Designing a nanobody against a putative pre-16S rRNA nuclease

A phenylalanine on a helix near the end of the chain marks the site studied here, together with the neighbouring β-strands and a second helix. The target is a putative pre-16S rRNA nuclease from Acidobacteriota, or possibly one domain of it, and the binder is a nanobody (VHH). All structures here are generated by a model, and all effects on binding are predicted from them, not measured.

Target sequence: MARILAVDFGEKRIGLATSDASGTLATPRRTVVRKDDGDAAERLRRFCEEEEVELVIFGIPRSPEGAESPFAARIRSFAGKFAAAAGLPVVFHEETLTSDEAARRTGARRGASLDPVAAAVLLEDFLAHRAEAGKARG

Starting nanobody: QVQLQESGGGLVQAGGSLRLSCAASGSTSGILTMGWYRQAPGKEREFVAAIQRDGFPMYADSVKGRFTISRDNAKNTVYLQMNSLKPEDTAVYYCAVVRLGSSVRIYWGQGTQVTVSS

Residues are numbered sequentially along each chain, not by an antibody scheme. Each mutant is made from the best design so far and compared with it.

(1) V98T changes a CDR3 valine that rests against target L55 and V91. The mutation is predicted to be very harmful, and the model cannot place the mutant reliably on the target. Threonine has nearly the shape of valine but replaces a methyl group with a hydroxyl. The likely cost is burying that polar group against side chains that offer it no hydrogen bond. V98 stays.

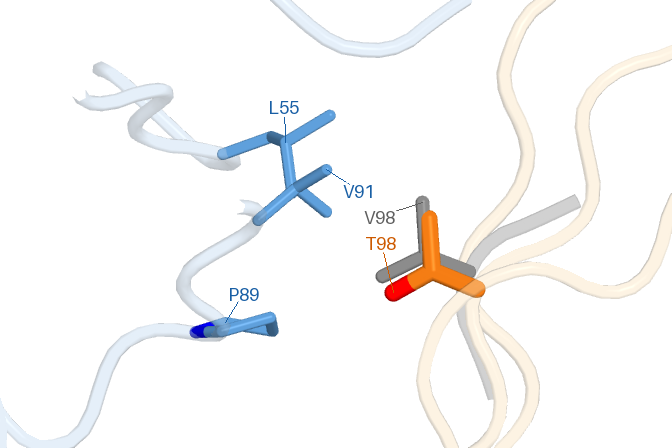
V98T beside target L55, P89 and V91, with the old side chain in gray, the new one in orange and target residues in blue. These views use one predicted model apiece and draw its polar contacts as dashes; the text follows the consensus of the predictions, so the two can differ.

(2) I106K replaces a CDR3 isoleucine that lies against target A2, E54, L55 and P89. Predicted binding is greatly reduced, and no dependable binding position emerges. Although lysine could in principle pair with target E54, the rest of this patch is nonpolar and probably suits a long, charged side chain poorly. The mutation is discarded.

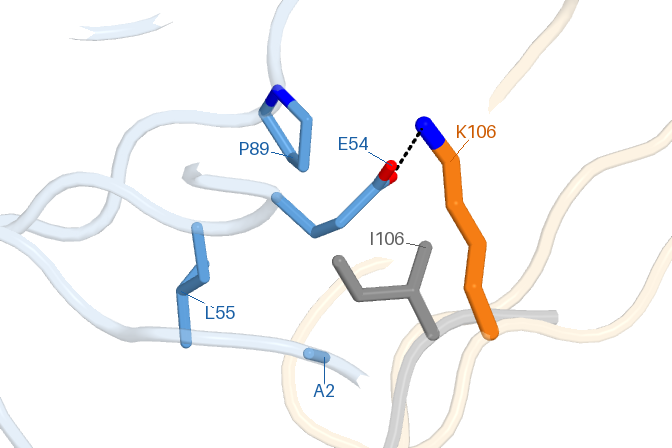
I106K with target A2, E54, L55 and P89.

(3) S29D puts a negative charge in CDR1, where the serine only grazes target R137. Predicted binding is essentially unchanged. The aspartate makes no lasting contact with the target, perhaps because R137, near the end of the chain, is too mobile to hold a salt bridge. S29 is retained.

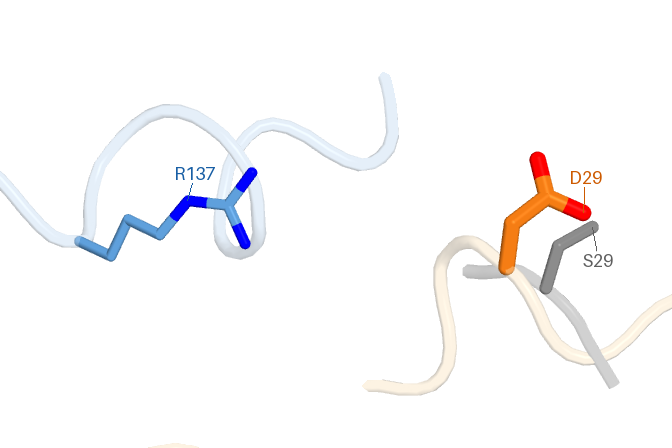
S29D with target R137.

(4) S102A removes the hydroxyl from a CDR3 residue whose backbone forms a hydrogen bond with target R130. The mutation is predicted to be harmless, though it brings no gain. Alanine makes the same bond, as is reasonable for an interaction that does not use the side chain. The design keeps S102.

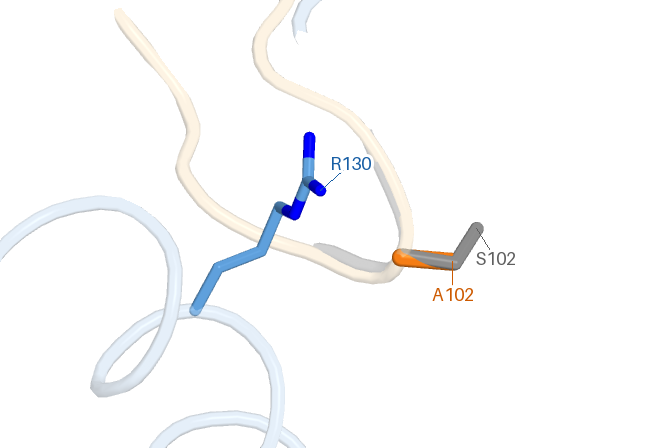
S102A with target R130.

(5) I106G removes the side chain that meets target A2, E54, L55 and P89. By the model, this mutant is far less likely to bind, and its placement is uncertain. Glycine leaves the nonpolar patch uncovered and makes the backbone more flexible, and either effect could explain the loss. I106 remains.

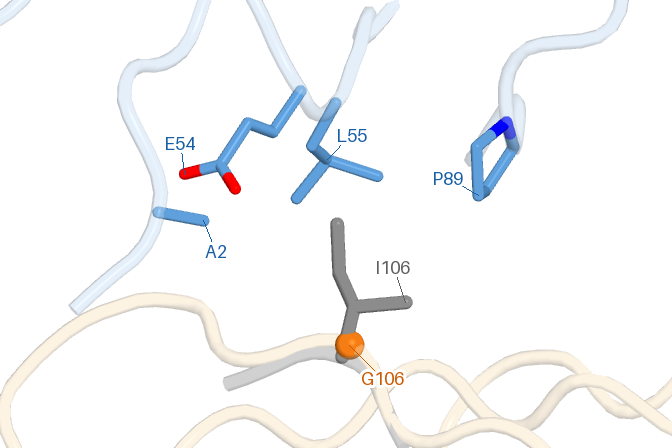
I106G laid onto the earlier design's pose, with target A2, E54, L55 and P89.

(6) S103W introduces a large aromatic side chain at a CDR3 position touching target M1. The score rates the mutant about equal to the best design so far. Tryptophan also lies against M1 and finds no new partner, which suggests an open edge of the interface where bulk is tolerated but adds little. It is not carried forward.

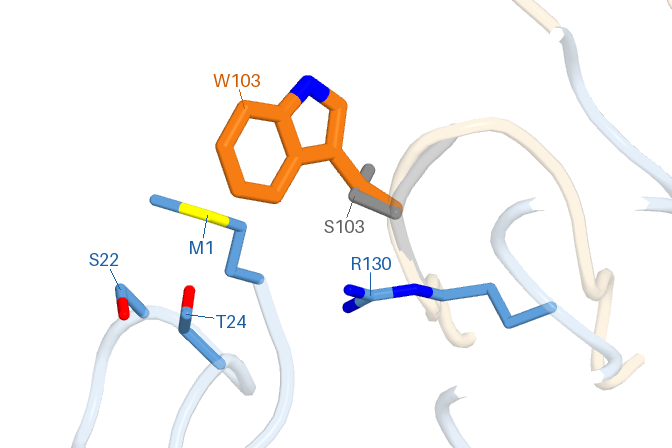
S103W with target M1, S22, T24 and R130.

(7) I106V shortens by one carbon the side chain that contacts target A2, E54, L55 and P89. This mutation is predicted to be helpful. The valine keeps only the contact with P89, so a wider reach does not explain the gain. Taken with the lysine and glycine mutants, the result suggests that this position needs a compact, branched hydrophobic group, and that isoleucine may be slightly too large. The I106V mutant becomes the best design so far.

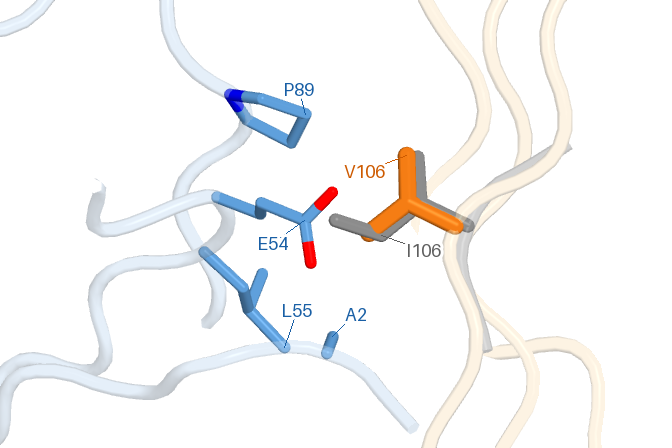
I106V with target A2, E54, L55 and P89.

(8) F56W/V98E enlarges a CDR2 ring that lies against target R76 and puts a charge in CDR3, where V98 now touches target L55, P89 and V91. The double mutant is far inferior by the score, and the model finds no convincing arrangement for the complex. Glutamate on a hydrophobic patch is the likelier cause, given the result for V98T, but the effect of tryptophan cannot be separated. Neither mutation is kept.

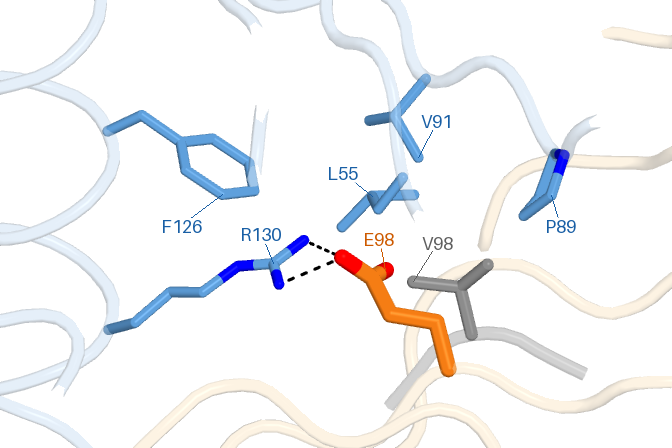
V98E with target L55, P89, V91, F126 and R130.

(9) L100R replaces a CDR3 leucine that leans on target F126 and R130. Predicted binding is improved. The arginine preserves those contacts, reaches target H129 and donates a hydrogen bond to the backbone of target F126; elsewhere, binder F56 gains contact with target F92. Arginine probably suits this spot because its aliphatic stem can do the work of leucine while its tip meets a carbonyl near the end of the helix. L100R joins I106V in the best design so far.

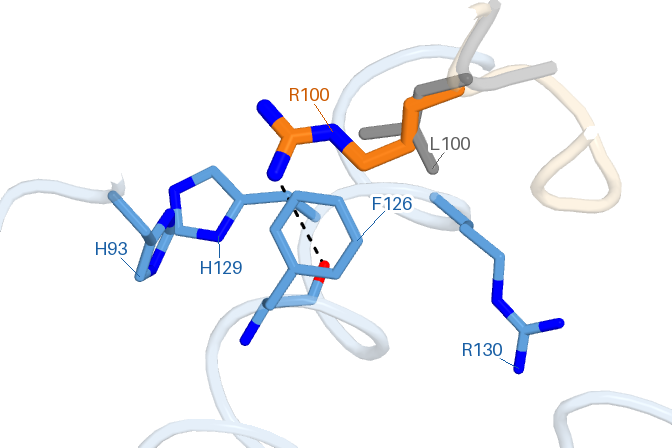
L100R with target H93, F126, H129 and R130.

(10) Q52Y changes a CDR2 glutamine that touches target F92 and forms hydrogen bonds with the backbone of target V90 and F92. The model makes binding much less likely and gives no trustworthy placement. A glutamine amide can both donate and accept hydrogen bonds along the edge of a strand. Tyrosine probably cannot reproduce that geometry, and its ring may crowd the interface. Q52 stays.

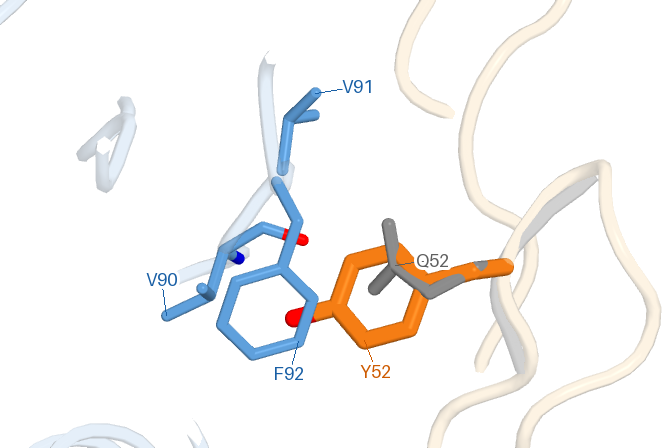
Q52Y laid onto the earlier design's pose, with target V90, V91 and F92.

(11) L32I moves the branch point of a CDR1 side chain that sits against target V91 and F126. The mutation is predicted to be harmful. Isoleucine touches the same residues, but binder T33 and R100 lose their hydrogen bonds to the backbone of target V90 and F126, respectively, and binder F56 leaves target F92. Binder R45 gains a bond to the backbone of target G87, and binder M58 meets target G80, evidently without compensating. Branching nearer the backbone may shift how the nanobody sits. L32 is retained.

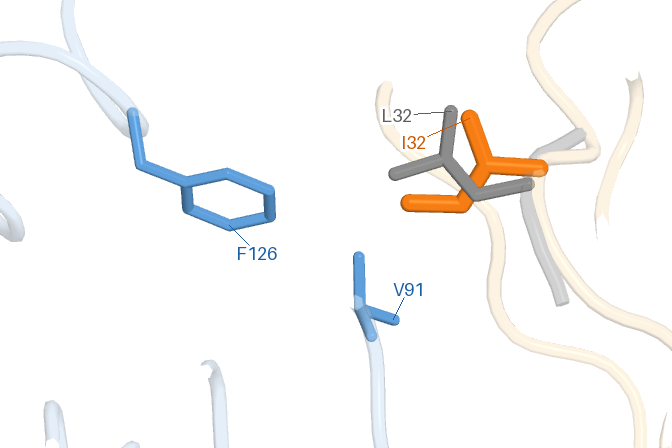
L32I with target V91 and F126.

(12) D54G/R105P alters two binder residues with only glancing contacts, D54 in CDR2 with target R76, and R105 in CDR3 with target M1 and A2. Predicted binding is sharply reduced, and the complex cannot be modelled with confidence. Such light contacts do not explain the loss. Glycine may loosen CDR2, or proline may distort CDR3 next to V104, whose backbone pairs with that of target A2. The two effects are not separable, and both mutations are dropped.

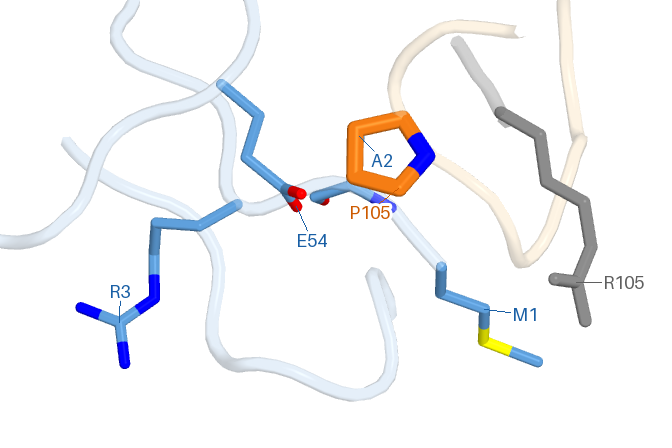
R105P laid onto the earlier design's pose, with target M1, A2, R3 and E54.

(13) R100Y/R105Y replaces two CDR3 arginines. R100 contacts target F126, H129 and R130 and bonds to the F126 backbone, whereas R105 only brushes target M1 and A2. By the score, the mutant is inferior. Y100 still touches F126 and R130 but lacks the hydrogen bond and the H129 contact, while Y105 rests on M1. Binder L32 loses target V91, and binder T33 and Q52 lose their bonds to the backbone of target V90, although the bond from binder R45 to target G87 appears. Losing the polar tip of R100 is a plausible cause, but Y105 may contribute. Both arginines remain.

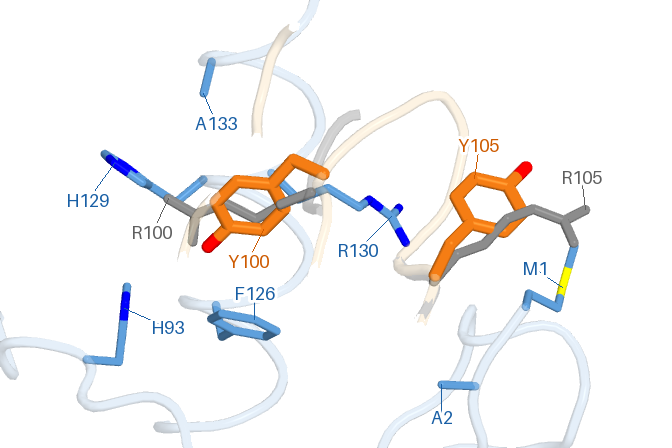
R100Y/R105Y with target M1, A2, H93, F126, H129, R130 and A133.

(14) G101D/V104S makes two CDR3 positions more polar. G101 has only a slight contact with target R130, while V104 nestles against target I4, F126 and R130 and pairs its backbone with that of target A2. The combination is predicted to be strongly harmful. The D101 backbone and S104 both form hydrogen bonds with R130, but position 104 loses A2, I4 and F126. Binder R100 trades its bond to target F126 for one to target H93, and binder R45 and V106 gain contacts with target G87 and L55, respectively. The new interactions probably cannot replace a hydrophobic anchor, though the loss of glycine may also matter. Neither mutation is adopted.

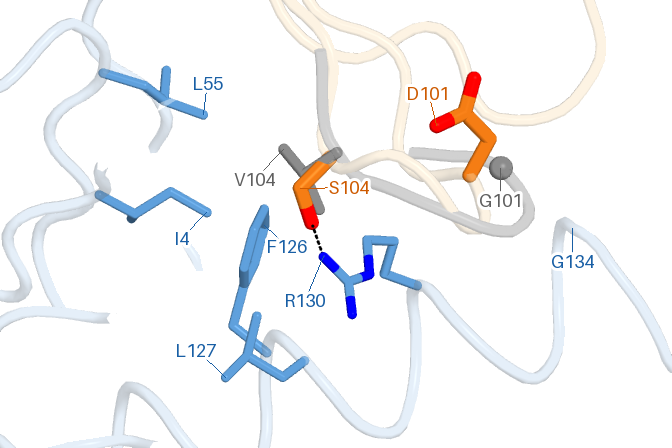
G101D/V104S with target I4, L55, F126, L127, R130 and G134.

(15) T33S/P57L trims a CDR1 threonine that forms a hydrogen bond with the backbone of target V90, and replaces a CDR2 proline that has no stable target contact. The mutant is superior by the score. S33 only skims target V90 and V91, L57 makes no lasting contact, and binder Q52 loses its bond to the backbone of target F92. In exchange, binder D54 forms a salt bridge with target R76, binder V106 reaches target L55, and binder R45 bonds to the backbone of target G87, as it also does in some inferior mutants. The benefit thus seems indirect, perhaps from a resettling of the loops, and cannot be assigned to either mutation. Both are kept.

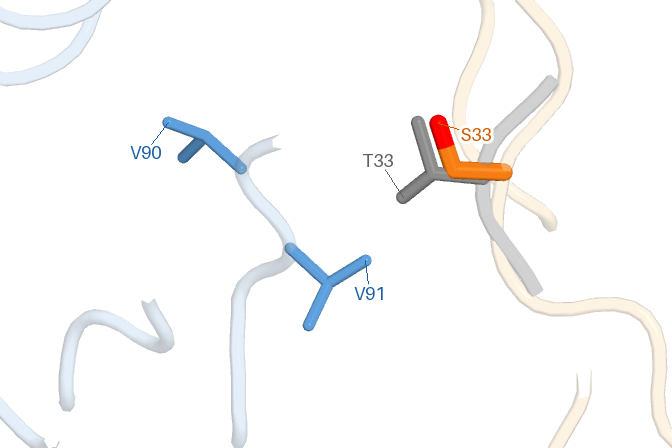
T33S with target V90 and V91.

The best design overall is T33S/P57L/L100R/I106V. Its interface is modelled with confidence, and its predicted binding is greatly improved over that of the starting nanobody.

Final sequence: QVQLQESGGGLVQAGGSLRLSCAASGSTSGILSMGWYRQAPGKEREFVAAIQRDGFLMYADSVKGRFTISRDNAKNTVYLQMNSLKPEDTAVYYCAVVRRGSSVRVYWGQGTQVTVSS

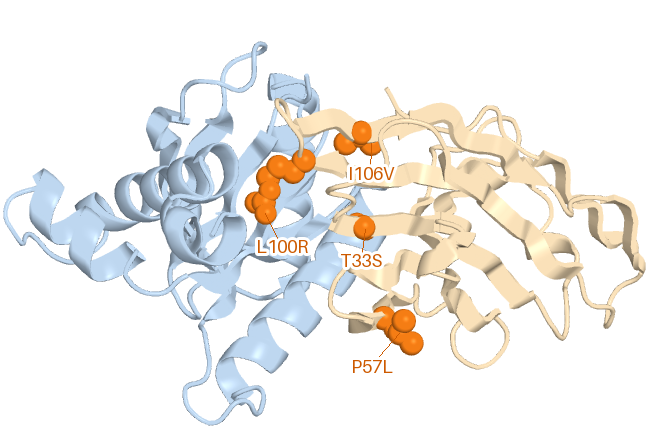
The final complex, with the target in pale blue, the binder in pale orange and the side chains that differ from the start as orange spheres.

The predictions favor a binder that covers the target's I4, L55, P89, V91 and F126 with closely fitted aliphatic side chains: leucine at binder position 32 and valines at 98, 106 and probably 104. Around this core they favor polar groups that reach the target backbone, namely glutamine at 52 for target V90 and arginine at 100 for target F126. Binder F56 and D54 meet target R76, and the S33/L57 pair is favored in combination. Framework residues Y37, F47 and W108 extend the modelled interface, although no mutant tests them.

The changes to avoid, by the model, are polar or charged groups in the hydrophobic core, glycine at 106, isoleucine at 32, a bulky tyrosine at 52 and the pairing of glycine at 54 with proline at 105. Binder positions 29, 102 and 103 tolerate the substitutions tried but gain nothing from them.